The target is an MBL fold metallo-hydrolase from Hyphomicrobiales.

Target sequence: MKLTWFGNTTFRIHTGGQIVVVDAGAAPKRIDANELVSGADHVIGLNGNRKVTELPAWKPRPRQRLLDAGEQVRPVEVWSAAPDCLLIDADEDMPLLLIAGSVPQLGRWAEKTVIVIVGQTLAQRVERLVDIALPRLIALAGDDDELDRAFAKLQHKLDGASLIALEPGLAVEV

Starting nanobody, numbered sequentially along the chain: DVQLVESGGGLVQPGGSLRLSCAASESISSIIAMAWYRQGPGEQRELVAVILQNGMQVYADSVKGRFTISRDNAKNMVYLLMSNLRPEDTAVYYCNRQGQKPWGQGTQVTVSS

Predicted structure:
């Protein structure tokens, strides 16, 4: 999975052989909109009209191996979850949960998931998250003051936990 | 406050290799995320690689497969092994923990034919 945060709630996500761009319209003005959406298979809003799921009961779709017959890779699935919460699932990659609001209740699938927390109150939201789940990776997207507070507050609470900060405009491979 | 000192930079030809070192003044074993950053001429400082407390590694897309980050908690050291270097890798390289901000002096890497 390749993940780029561009600021605000804007992301470019490479997963399952596809490219998903989230909240392209929210990107900072310095971001070239044509470059941001270039080659994207999906351009979506963080909030939008799409299928909804209850995260505690959610399950990954059954994995399907279609490539032996020369069939196309199935589209990634995108779910609206709790308010300001987006779930992306692909056949040959980890699920990604994007949280711009409050941390929702989760299911056991969260243990195999990359969870992105974006915006404000990062320290409080990461604390809530680690109380209820141990994700594969937690990625923080916020300003320097939010990141400083989060890492300082959590240094004694995340023994063995996987936590990184994202840098605006920089693609990372997870 | 952890004091961090970068070393191992130098002049290298394209396709060459370097190993950068980051020496910490105190234990790094409890630090969640140690990282290498770089700043090229006239550019903003950018993340290169992260090594987490549990040994997980995360890389910028531009260096994936060419660079390897590692840590030695017993020696309070973080390393960046750079292979197949390119002119665009020319930068001052900085070691720091994520979410912290006094930066060290860094170590200069110059990739030039």
């Amino acid at each position: 999975m390749k993940l780029t945060w561009f600021g605000n709630t804007t992301f470019r996500i490479h997963t399952g052989g596809q490219i998903v761009v989230v909240d392209a319209g929210a990107a900072p003005k310095r971001i070239d909109a044509n470059e941001l959406v270039s080659g994207a298979d999906h351009v979506i809003g963080l909030n939008g009209n799409r299928k909804v799921t209850e995260l505690p009961a959610w399950k990954p779709r059954p994995r399907q191996r279609l490539l032996d017959a020369g069939e196309q890779v199935r589209p990634v699935e995108v779910w609206s979850a709790a308010p300001d919460c987006l779930l992306i699932d692909a056949d040959e990659d980890m699920p990604l949960l994007l949280i711009a609001g409050s941390v929702p209740q989760l299911g056991r699938w969260a243990e195999k998931t990359v969870i992105v927390i974006v915006g404000q109150t990062l320290a409080q939201r990461v604390e809530r998250l680690v109380d209820i789940a141990l994700p594969r990776l937690i990625a923080l997207a916020g300003d320097d003051d939010e990141l400083d507070r989060a890492f300082a507050k959590l240094q004694h609470k995340l023994d063995g936990a996987s936590l990184i900060a994202l840098e605006p405009g920089l693609a990372v491979e997870v | 406050d952890v004091q961090l000192v970068e070393s191992g930079g130098g002049l290298v030809q394209p396709g060459g290799s370097l190993r950068l070192s980051c020496a910490a003044s105190e234990s790094i074993s409890s630090i969640i995320a140690m990282a290498w950053y770089r700043q090229g001429p006239g550019e903003q400082r950018e993340l290169v690689a992260v090594i987490l407390q549990n040994g997980m590694q995360v890389y910028a897309d531009s260096v994936k497969g060419r660079f390897t980050i590692s840590r030695d908690n017993a020696k309070n050291m973080v390393y960046l092994l750079m292979s197949n270097l390119r002119p665009e890798d020319t930068a001052v390289y900085y070691c720091n923990r994520q979410g912290q901000k006094p930066w060290g002096q860094g170590t200069q890497v110059t990739v030039s034919s």

All structures and binding outcomes here are computed, and none is measured.

## Round 1: I32S+G99V

In CDR1, I32 rests against target F151, L154, Q155, L158 and L163; in CDR3, G99 grazes target D148 and F151. Introducing I32S+G99V leaves predicted binding about the same, and the starting design remains the incumbent. S32 hydrogen-bonds to the target's A161 backbone, while V99 packs against target L147, D148 and F151, possibly offsetting the lost isoleucine contacts.

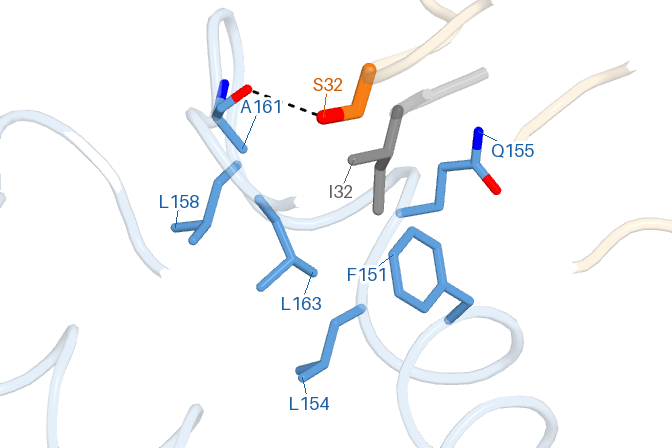
I32S beside target F151, L154, L158 and A161, with the old side chain gray, the new one orange and target residues blue. These views use one predicted model apiece and draw its polar contacts as dashes; the text goes by what most predictions agree on, which may be fewer bonds.

## Round 2: N54D+V58T

N54D+V58T changes CDR2, where N54 hydrogen-bonds to target S162 and the G160 backbone, and V58 contacts target I164. What follows is impaired predicted binding. No reliable pose emerges; added charge and polarity may make these positions costlier to bury.

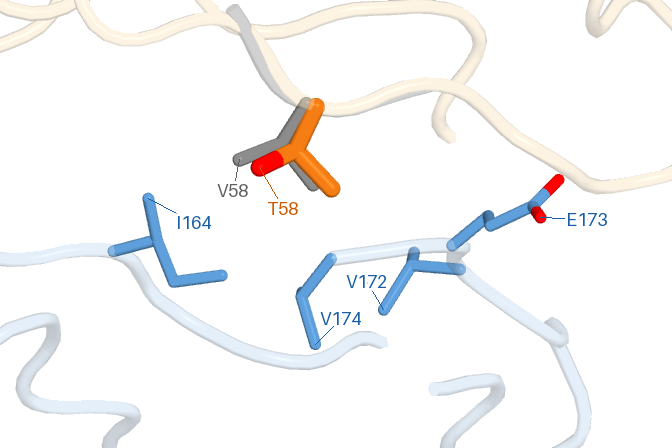
V58T overlaid on the incumbent's pose, with target I164 and V172.

## Round 3: L52R+R97K

Here L52R+R97K is examined: CDR2's L52 lies against target S162 and I164, and CDR3's R97 brushes target Q155. Predicted binding is diminished. The binder's placement is uncertain, but a long, charged arginine plausibly fits poorly beside the target's nonpolar I164.

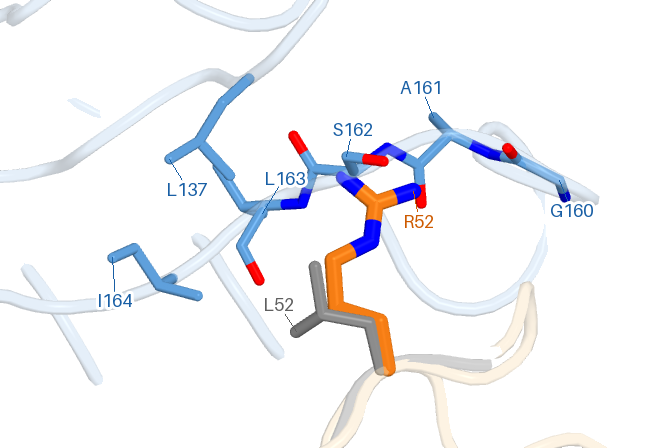
L52R overlaid on the incumbent's pose, with target S162 and I164.

## Round 4: V58A+Y59M

In CDR2, V58 contacts target I164, and Y59 forms a backbone-to-backbone hydrogen bond with target E173. Once V58A+Y59M is in the sequence, predicted affinity is lower. Alanine may sacrifice useful packing, although no dependable pose confirms this.

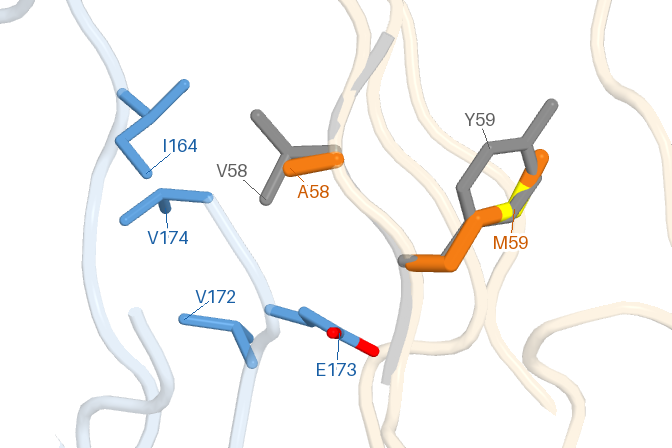
V58A+Y59M overlaid on the incumbent's pose, with target I164 and E173.

## Round 5: M56W+V58L

M56W+V58L enlarges two CDR2 residues: M56, against target R136 and L137, and V58, against target I164. The pair pushes predicted binding downward. The complex is not confidently modelled, and either larger side chain could crowd the interface.

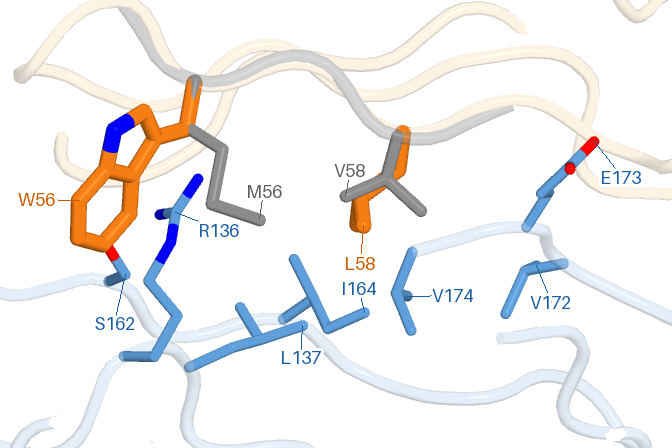
M56W+V58L overlaid on the incumbent's pose, with target R136, L137 and I164.

## Round 6: A33T

CDR1's A33 lightly touches target F151 and L163. The prediction places A33T below the incumbent. Its contacts are uncertain, but threonine's branched side chain may need more room than this position offers.

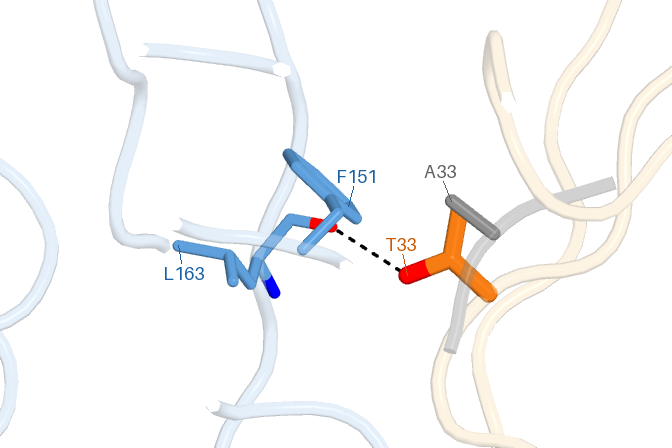
A33T with target F151 and L163.

## Round 7: S30V

CDR1's S30 makes only marginal contact with target Q155. Introducing S30V is predicted to lower binding. No reliable pose results, and the original contact does little to explain the loss.

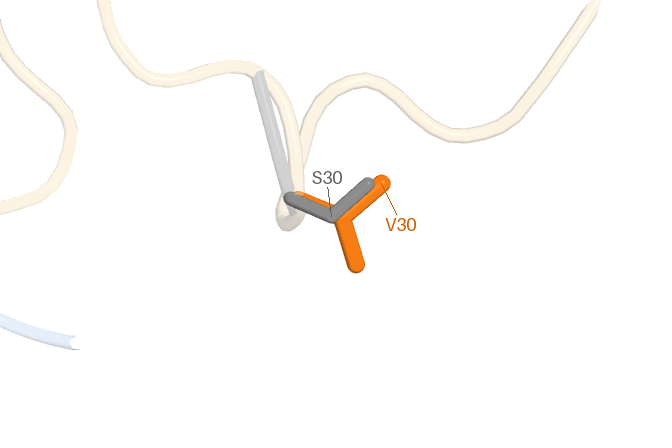
S30V overlaid on the incumbent's pose, with no target residue near enough to draw.

## Round 8: S30A+K101R

S30A+K101R changes the serine near target Q155 and a CDR3 lysine with no steady target partner. What follows is enhanced predicted binding, and this variant becomes the incumbent. The A30 backbone hydrogen-bonds to target Q155, and R101 forms a salt bridge with target D148. Either new interaction could contribute.

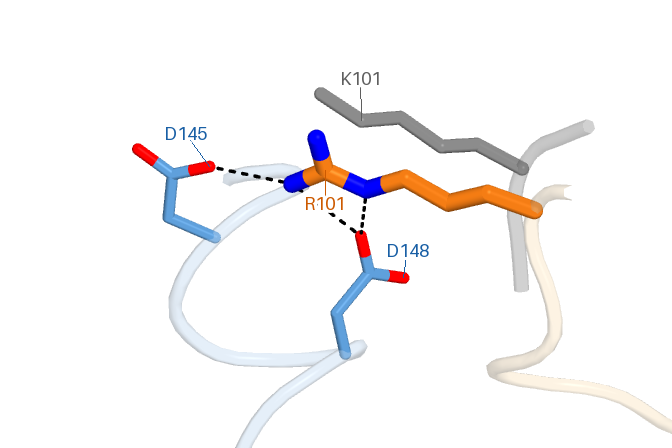
K101R with target D145 and D148.

## Round 9: L52A+Y59S

Here L52A+Y59S is examined, shrinking CDR2 residues that contact target S162 and I164 (L52) and the target's E173 backbone (Y59). Predicted binding is greatly enhanced, and both substitutions are carried forward.

A52 still meets target S162, and S59 retains the backbone bond. Elsewhere, N54 gains packing with target S162, V58 reaches target V174, and framework K64 forms a salt bridge with target E173, while A60 loses target L170. Reduced bulk may let CDR2 settle more favorably, though neither substitution is tested alone.

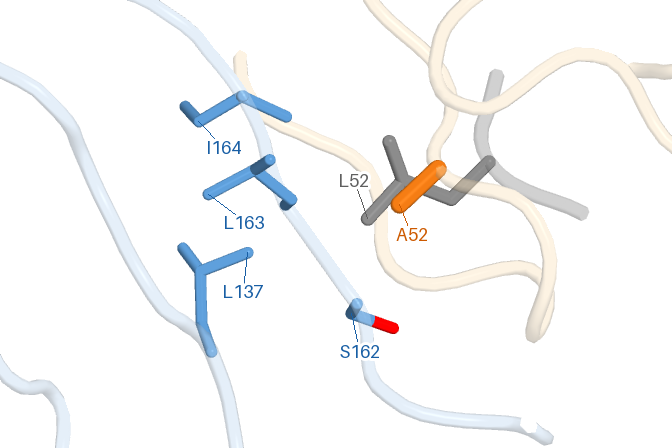
L52A with target L137, S162, L163 and I164.

## Round 10: Q53W+V58H

In CDR2, Q53 skims target A161, and V58 now sits against target I164, V172 and V174. The prediction places Q53W+V58H far below the incumbent. No dependable pose emerges; polar histidine may suit this nonpolar patch poorly, or tryptophan may crowd the loop.

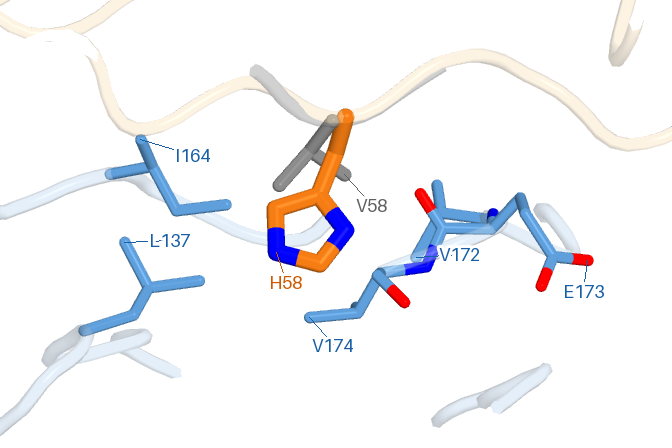
V58H overlaid on the incumbent's pose, with target I164, V172 and V174.

## Round 11: G99A

G99A adds a methyl group where CDR3 grazes target D148 and F151. It leaves predicted binding essentially unmoved, and the incumbent stays. A99 packs against target F151, but R101 loses a salt bridge with target D144, so the effects may cancel.

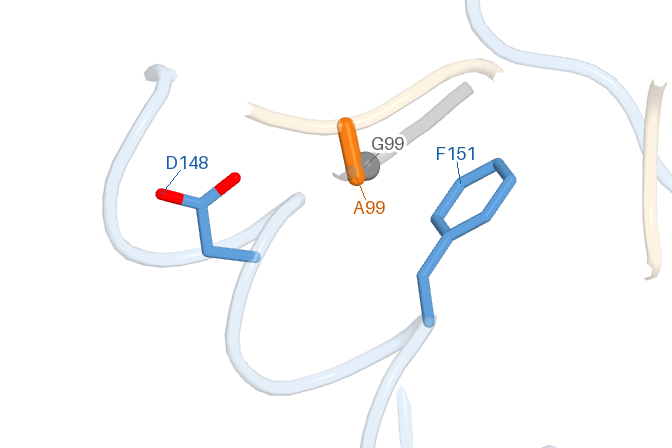
G99A with target D148 and F151.

## Round 12: R101Y

In the incumbent, CDR3's R101 forms salt bridges with target D144 and D148. The prediction places R101Y about level with it, and arginine is retained. Y101 has no steady target contact, suggesting that these salt bridges add little net benefit.

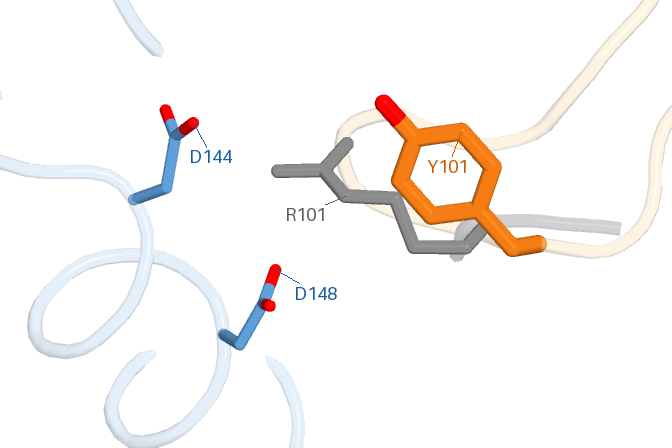
R101Y with target D144 and D148.

## Round 13: M56W+Q98L

CDR2's M56 contacts target L137, while CDR3's Q98 lies against target F151 and A165 and hydrogen-bonds to the latter's backbone. Introducing M56W+Q98L sharply lowers predicted binding. The pose is uncertain. Leucine cannot make glutamine's side-chain hydrogen bonds, and tryptophan may again be too bulky.

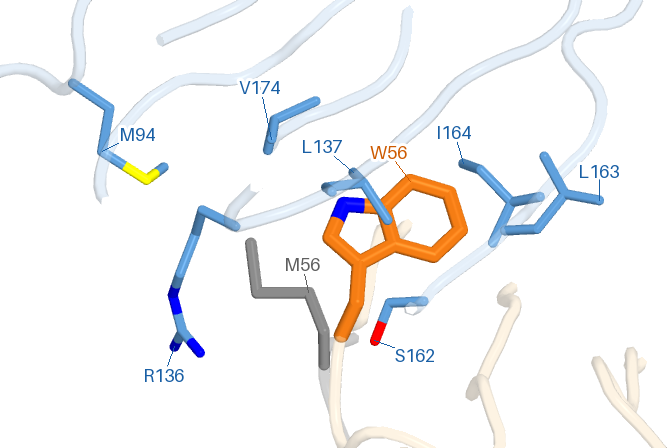
M56W overlaid on the incumbent's pose, with target R136, L137 and S162.

## Round 14: A52G

A52G removes the methyl group from the CDR2 alanine that meets target S162. What follows is a large impairment of predicted binding. G52 scarcely reaches that serine, although V58 gains contact with target L137 and Q98 with target I164. Lost packing and a more flexible backbone may both matter.

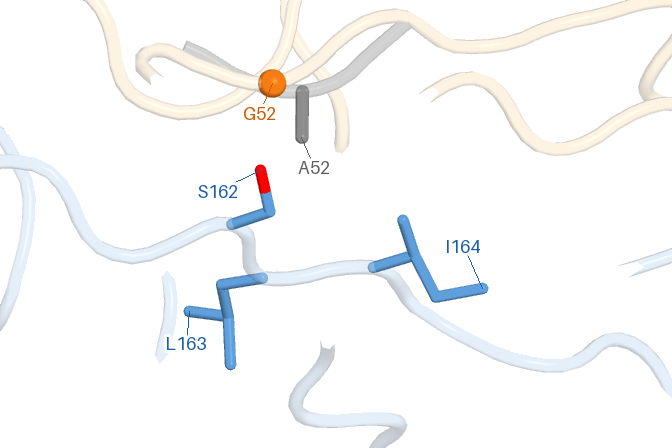
A52G with target S162, L163 and I164.

## Round 15: Q53N+N54R

Here Q53N+N54R is examined in CDR2, where Q53 brushes target A161 and N54 packs and hydrogen-bonds with target S162. Predicted binding is greatly diminished. N53 only skims target D159 through A161, and R54 packs against target G160, bonding to its backbone. Losing the serine interaction may outweigh these contacts and new ones from R97 to target Q155 and Q98 to target I164.

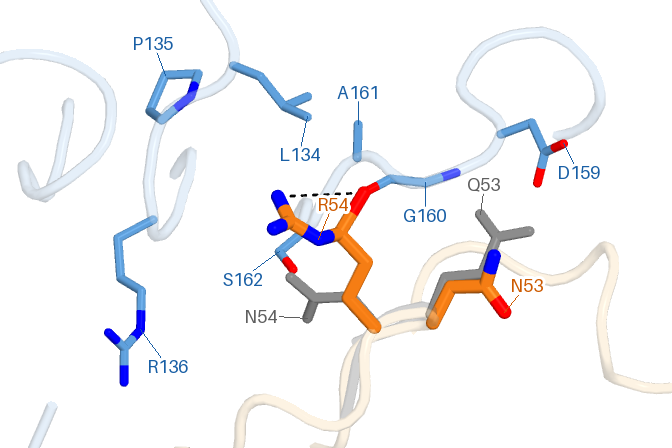
Q53N+N54R with target D159, G160, A161 and S162.

## Round 16: N54T

N54T replaces the CDR2 amide that engages target S162 with a shorter, hydroxyl-bearing side chain. Once it is in the sequence, predicted affinity is higher, and the variant becomes the incumbent. T54 keeps a hydrogen bond to target S162 and packs against target G160, A161 and S162. Broader packing with the bond preserved probably explains the gain.

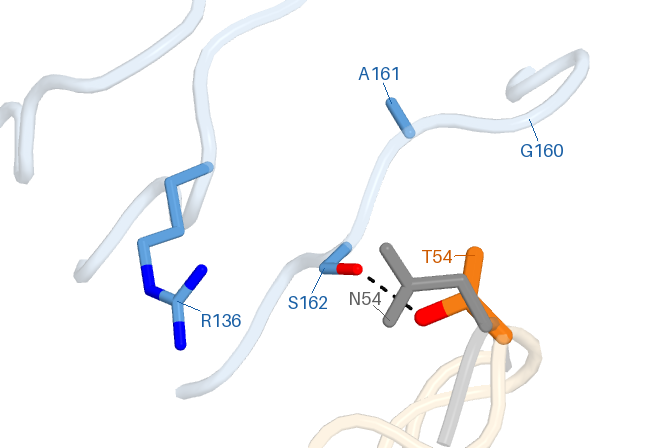
N54T with target R136, G160, A161 and S162.

## Round 17: A33L

A33L enlarges the CDR1 alanine that now rests against target I164. It pushes predicted binding steeply downward. No reliable pose emerges, and together with A33T, the result suggests that space here is tight.

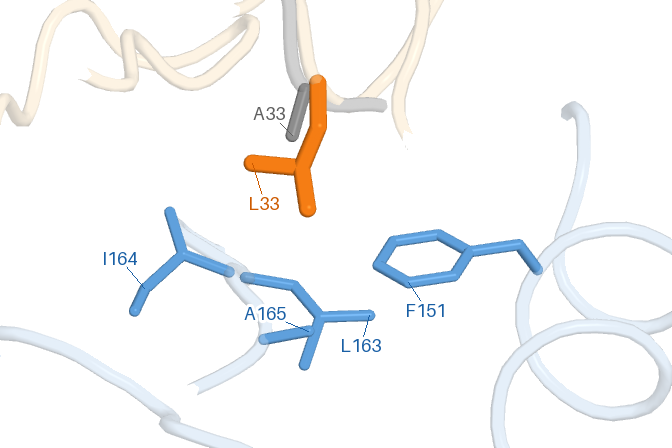
A33L overlaid on the incumbent's pose, with target F151, L163, I164 and A165.

## Final design and target preferences

The best design carries S30A+L52A+N54T+Y59S+K101R and is predicted to bind far better than the starting nanobody, with a confidently modelled interface.

Final sequence: DVQLVESGGGLVQPGGSLRLSCAASESISAIIAMAWYRQGPGEQRELVAVIAQTGMQVSADSVKGRFTISRDNAKNMVYLLMSNLRPEDTAVYYCNRQGQRPWGQGTQVTVSS

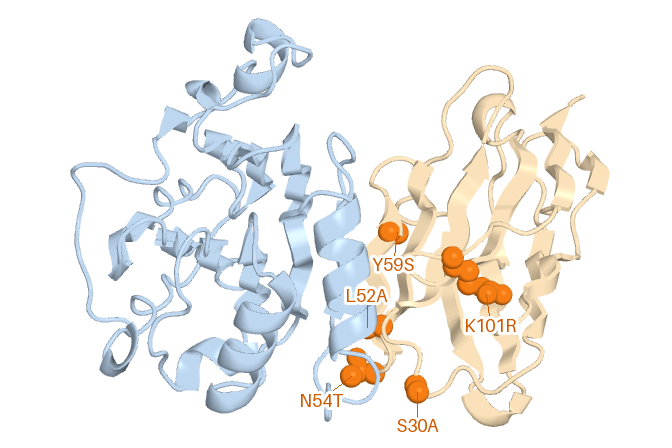
The final complex, with the target pale blue, the binder pale orange and side chains that differ from the start as orange spheres.

The predictions favor a compact CDR2 along the target's G160 to I164 segment. Binder position 52 does best with alanine, and position 54 with threonine, which combines packing with a hydrogen bond to target S162. Moderately sized nonpolar residues suit positions 56 and 58, although their alternatives appear only in paired substitutions.

Around this core, I32 covers the target's hydrophobic F151, L154, L158 and L163, a small A33 fits against target I164, and framework L47 and A60 meet target L170. Hydrogen bonds link Q98 to the target's A165 backbone, and the backbones of A30, S59 and D61 to target Q155, E173 and A171, respectively. Framework D61 and K64 complement the charges of target K2 and E173. Positions 99 and 101 appear more tolerant.

The predictions disfavor valine at binder position 30, larger residues at 33 and glycine at 52. With less certainty, because the evidence comes from pairs, they also disfavor charge at 52 or 54, tryptophan at 53 or 56, and replacing V58 or Q98.